# Minibinder design against a Microbacteriaceae phosphohydrolase

Target phosphohydrolase sequence: MTDDTWLRGDWMQTHTGRRFYPRDPRPEEVDPEDIAHALSLLCRYGGHVDRFYSVAEHCVLMSQAVAPDNAIYALLHDATEAYVCDVPRPLKKQLDGYQEIEARVWFAVAMRFHVELTLPAEVHEADNRILLNEREALFSRAEPWPSLDGLTPLPVTVTGWAPADAERHYLDRLEELMA

Starting binder sequence: GLSKEEREQYYRAQEEFVKTKKKLREVEENADDDDEDDLDEIDYLKVILKVLESIIKALMKKMSQ

All structures and outcomes below come from computation and remain untested by experiment.

## Trial 1

With binder edits R12M, K19T and I55V, predicted binding is reduced, and the starting design remains the incumbent. On helix 1, M12 adds contact with target A110 but gives up arginine's hydrogen bond to the target V115 backbone, while T19 loses the salt bridge to target E116. On helix 2, the shorter V55 no longer reaches target F107. Any of these losses could contribute.

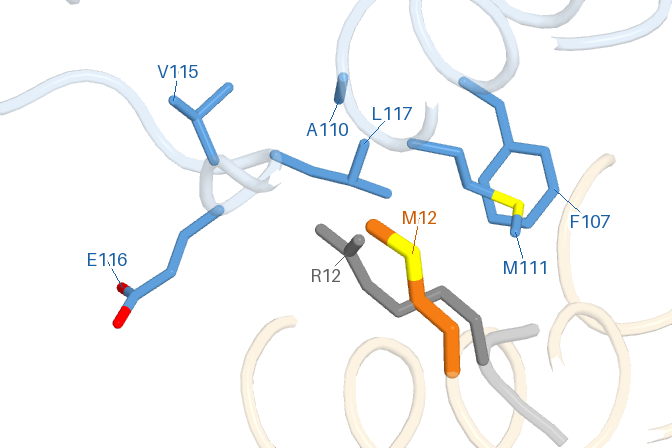
R12M near target F107, A110, M111 and V115, with the old side chain gray, the new one orange and target residues blue. Here and below, any dashes link polar atoms that lie close in one sampled model; some don't hold up in repeat predictions, and the text doesn't count them.

## Trial 2

E5N, E16Q and V47I improve predicted binding, and this variant becomes the incumbent. Binder E16 sat beside the like-charged target E116. Neutral Q16 hydrogen-bonds to that residue and to the target L117 backbone, plausibly turning repulsion into attraction. On helix 2, I47 extends valine's contact with target E100 to Q99, while N5 stays against target E28.

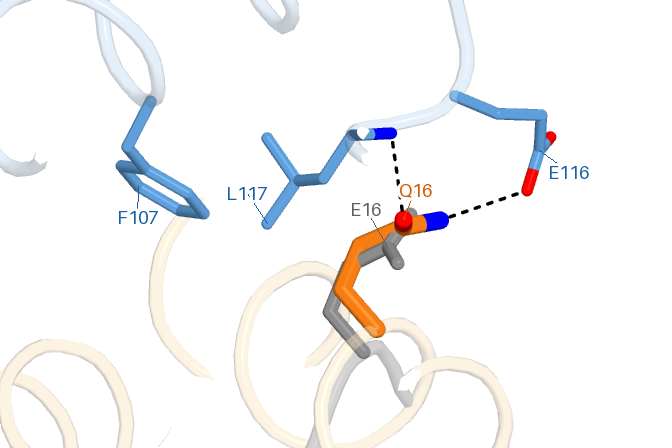
E16Q beside target F107, E116 and L117.

## Trial 3

Predicted binding is essentially unchanged by E15R, I48L and M60R, so the incumbent stays. R15 gains a salt bridge to target E116, L48 trades target A103 for L117, and position 60 remains off the interface. Binder N5 loses contact with target E28, which may offset any gain.

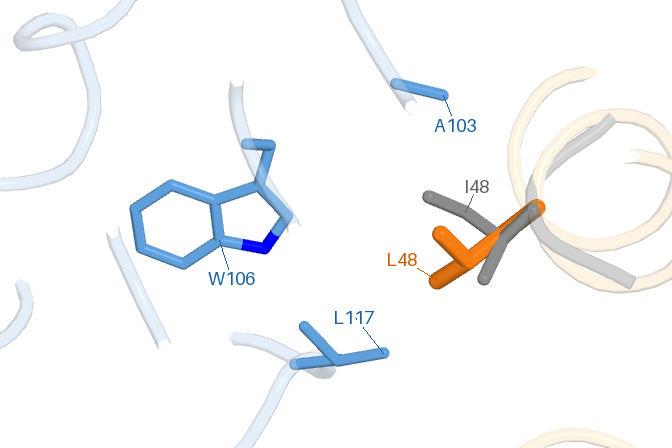
I48L with target A103, W106 and L117.

## Trial 4

The variant carrying A13R, K19R and L52F is predicted to bind far worse. The pose shifts, R19 lacks the salt bridge to target E116, and F52 loses leucine's hydrophobic contacts with target F107 and L117. R13 still meets F107, but the added bulk at positions 13 and 52 may displace the binder.

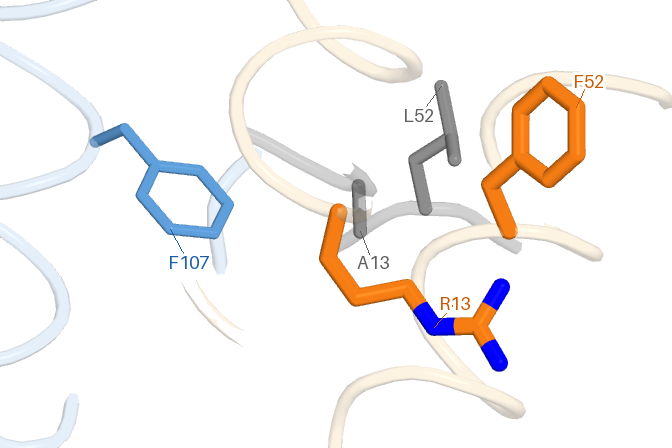
L52F and A13R near target F107, with the old binder laid onto the new pose.

## Trial 5

Computed binding falls sharply with Q16R, I48D and I55L. The model cannot place this variant reliably, so its contacts are unknown. R16 replaces a hydrogen-bonding glutamine, and D48 puts a charge where isoleucine met target A103, either of which could be costly.

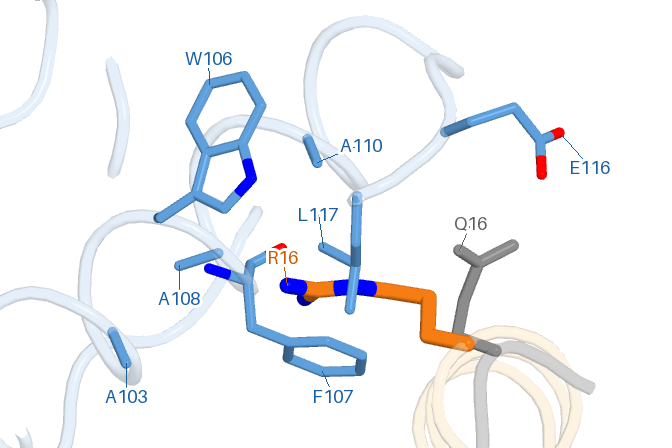
Q16R laid onto the earlier pose, near target F107, A110, E116 and L117.

## Trial 6

Q9M, A13G and Q16W raise computed binding, giving a new incumbent. M9 keeps glutamine's contacts with target P27 and M111 and adds R26 and F107. W16 spreads across target F107, A110, M111 and L117 while still hydrogen-bonding to E116. G13 only grazes F107 and may leave room for the ring. Fuller coverage of this hydrophobic patch probably helps, though no edit is isolated.

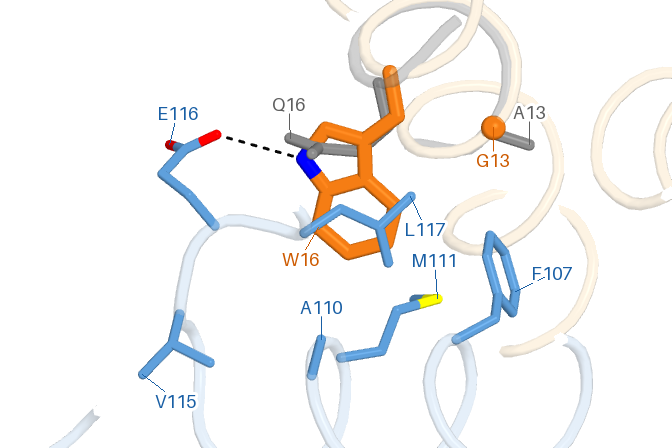
Q16W and A13G at target F107, A110, M111, E116 and L117.

## Trial 7

W16Q, I48L and S54T leave predicted binding about the same, and the incumbent is kept. Q16 gives up target F107, A110 and M111 but regains the hydrogen bond to the L117 backbone. L48 rests against target L117, while T54 loses serine's hydrogen bond to target R104. Tryptophan thus seems dispensable here, hinting that M9 contributes to the preceding gain.

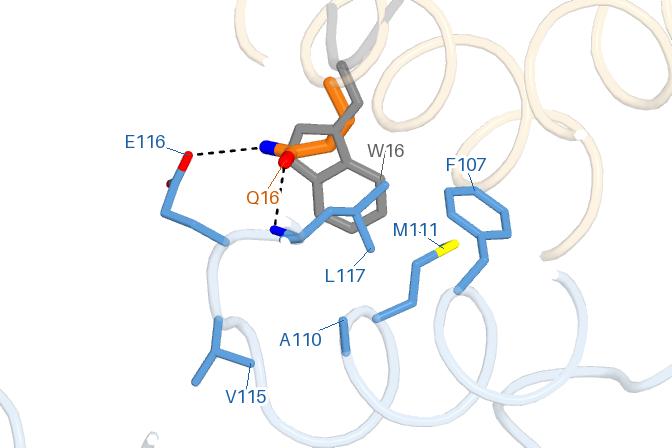
W16Q near target F107, M111, E116 and L117.

## Trial 8

With E8T, M9K and T20Y, computed binding goes down. K9 retains target F107 and M111 but loses R26 and P27, and binder E6 loses its salt bridge to R26. Lysine's charge may suit this partly hydrophobic, arginine-flanked site poorly. Y20 adds hydrogen bonds to target E116 and the L117 backbone, apparently without compensating, and position 8 stays marginal.

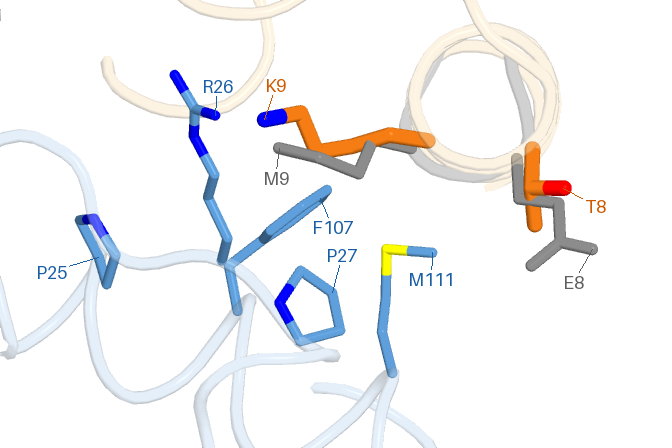
M9K and E8T near target R26, P27, F107 and M111.

## Trial 9

E6S, R12Y and G13D greatly reduce predicted binding, and no dependable pose emerges. Serine cannot reproduce E6's salt bridge to target R26, Y12 alters a contact with target M111, and D13 introduces a charge beside target F107. Their separate effects are unresolved.

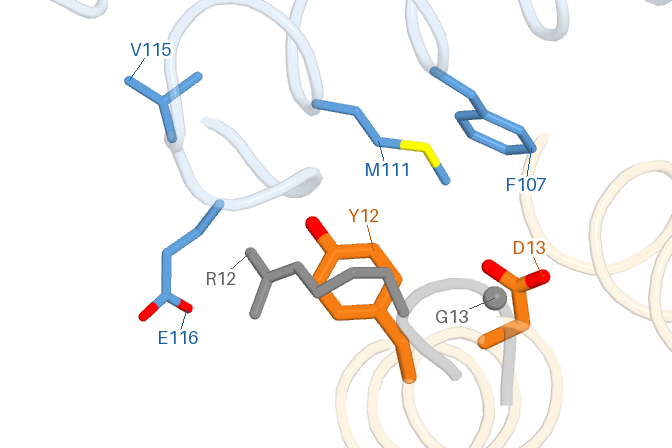
R12Y and G13D near target F107, M111, V115 and E116.

## Trial 10

R12L, I47A and K62F yield a design predicted to bind much worse. L12 still touches target M111, and position 62 stays clear of the target. The clearest loss is on helix 2, where A47 is too short to keep isoleucine's fit against target Q99 and E100. Binder M9 also leaves target P27.

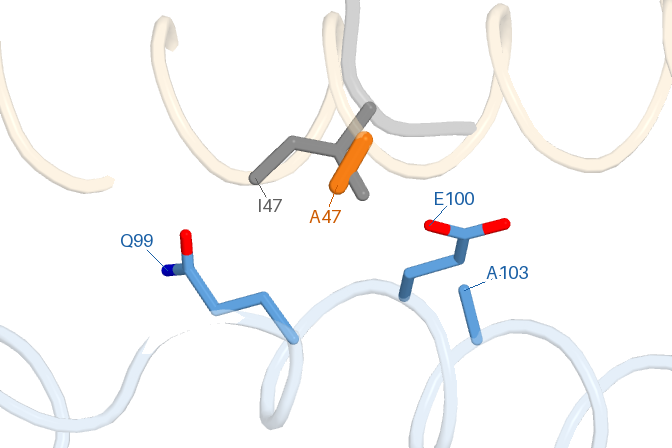
I47A opposite target Q99, E100 and A103.

## Trial 11

After G13A, R25K and V51A, predicted binding is effectively unchanged, and the incumbent stands. A13 restores contact with target F107, whereas A51 keeps target A103 but loses E100 and R104. These effects may cancel, or both may be small. Binder position 25 lies outside the interface.

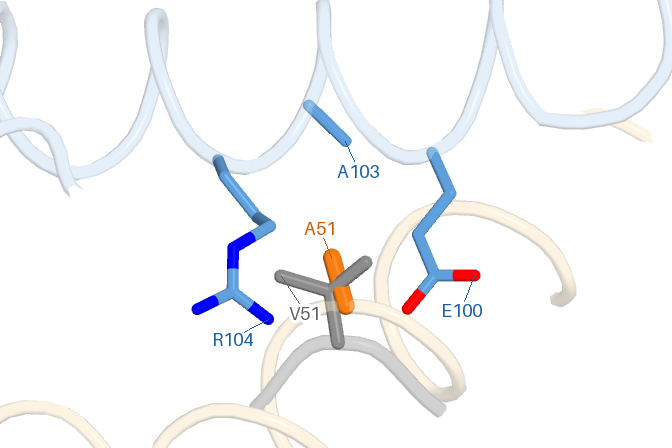
V51A facing target E100, A103 and R104.

## Trial 12

K46Q, K61A and S64A make no appreciable difference to predicted binding and are not carried forward. None of these helix 2 positions contacts the target steadily, before or after, which probably explains the tolerance.

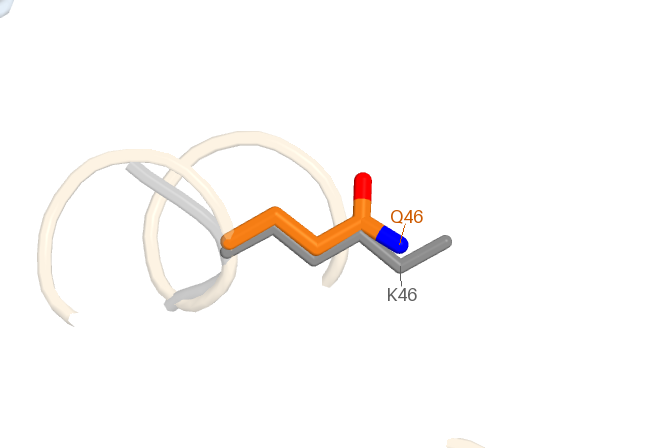
K46Q, with no target residue close enough to be drawn.

## Trial 13

G13N, Y44M and L52I lower computed binding steeply, leaving the binder's placement uncertain. Binder Y44 only brushed target W106, so the other edits are likelier causes. N13 may crowd target F107, and isoleucine's branching may spoil the fit that L52 had against target F107 and L117.

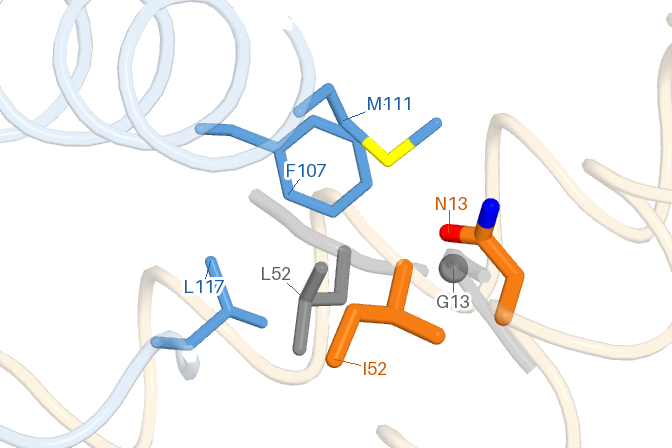
L52I and G13N near target F107, M111 and L117.

## Trial 14

Predicted binding is greatly reduced with N5G, K19D and V51K, and the model settles on no trustworthy pose. G5 removes the side chain that hydrogen-bonded to target E28, and D19 replaces a partner for target E116 with a like charge. K51 may be too long for valine's site beside target A103 and R104.

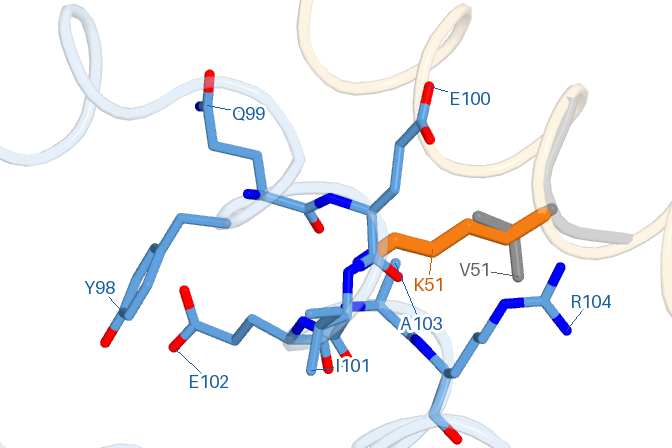
V51K laid onto the earlier pose, near target E100, A103 and R104.

## Trial 15

The design with E6D, D40Q and V51E is predicted to bind worse. D6 keeps its charge but, probably being too short, loses target R26. Q40 exchanges a salt bridge to target K93 for a hydrogen bond to target R89. E51 gains a salt bridge to target R104 but also lies against acidic E100, and binder W16 loses its hold on target E116.

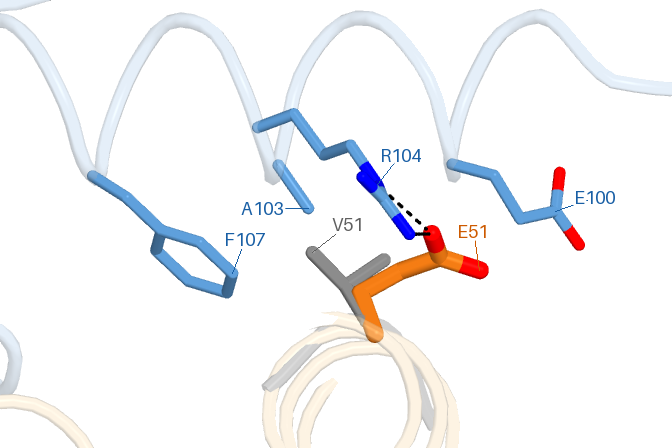
V51E among target E100, A103, R104 and F107.

## Trial 16

Computed binding drops with E6F, K19Y and I48V. F6 still lies against target R26, and Y19 meets target T118, but the salt bridges to R26 and E116 are both gone. V48 remains peripheral. Aromatic contact appears a poor substitute for these charge pairs.

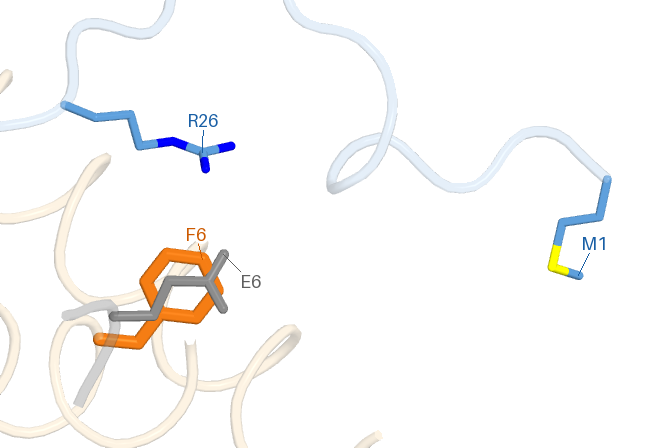
E6F near target M1 and R26.

## Trial 17

E6K, E8D and K19R cause a large reduction in predicted binding. R19 preserves the salt bridge to target E116, and position 8 had little contact to lose. The charge reversal is therefore the likeliest cause: K6 loses target R26, and binder N5 and M9 lose target E28 and R26, respectively.

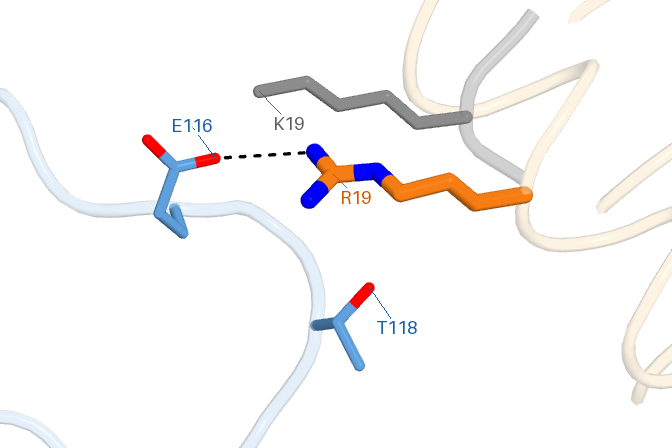
K19R beside target E116 and T118.

## Final design and target preferences

The best design is the incumbent from trial 6, which differs from the start by E5N, Q9M, A13G, E16W and V47I. It has a confidently modelled interface and is predicted to bind far better than the starting design.

Final binder sequence: GLSKNEREMYYRGQEWFVKTKKKLREVEENADDDDEDDLDEIDYLKIILKVLESIIKALMKKMSQ

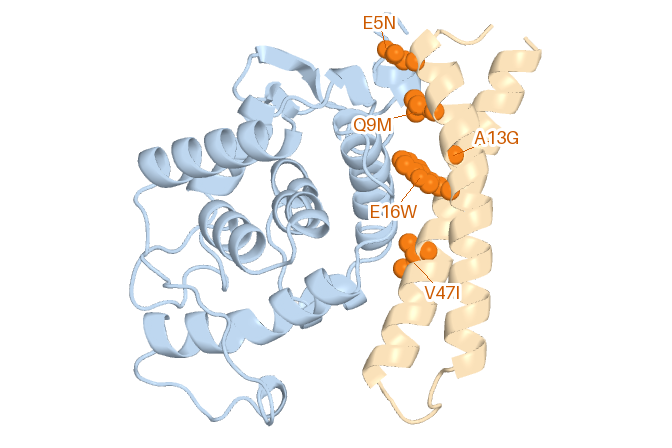
The final complex, with the target pale blue, the binder pale orange and side chains that differ from the start as orange spheres.

The predictions favor covering the target's hydrophobic patch around F107, M111 and L117 with binder M9, L52 and I55, together with tryptophan or glutamine at position 16, either of which hydrogen-bonds to target E116. Binder position 13 appears to need glycine or alanine. On helix 2, they favor isoleucine at 47, against target Q99 and E100, and a small nonpolar residue at 51, against target A103.

Around this patch, the predictions favor keeping the salt bridges from binder E6 to target R26 and binder K19 to target E116. Binder N5, R12, D40, K50 and S54 complete the interface at target E28, M111, K93, E100 and R104, respectively.

Because edits were made in groups, individual preferences remain inferences. The predictions argue against larger residues at binder position 13, charge at 51, alanine at 47, replacing L52, and placing like charges opposite target R26 or E116.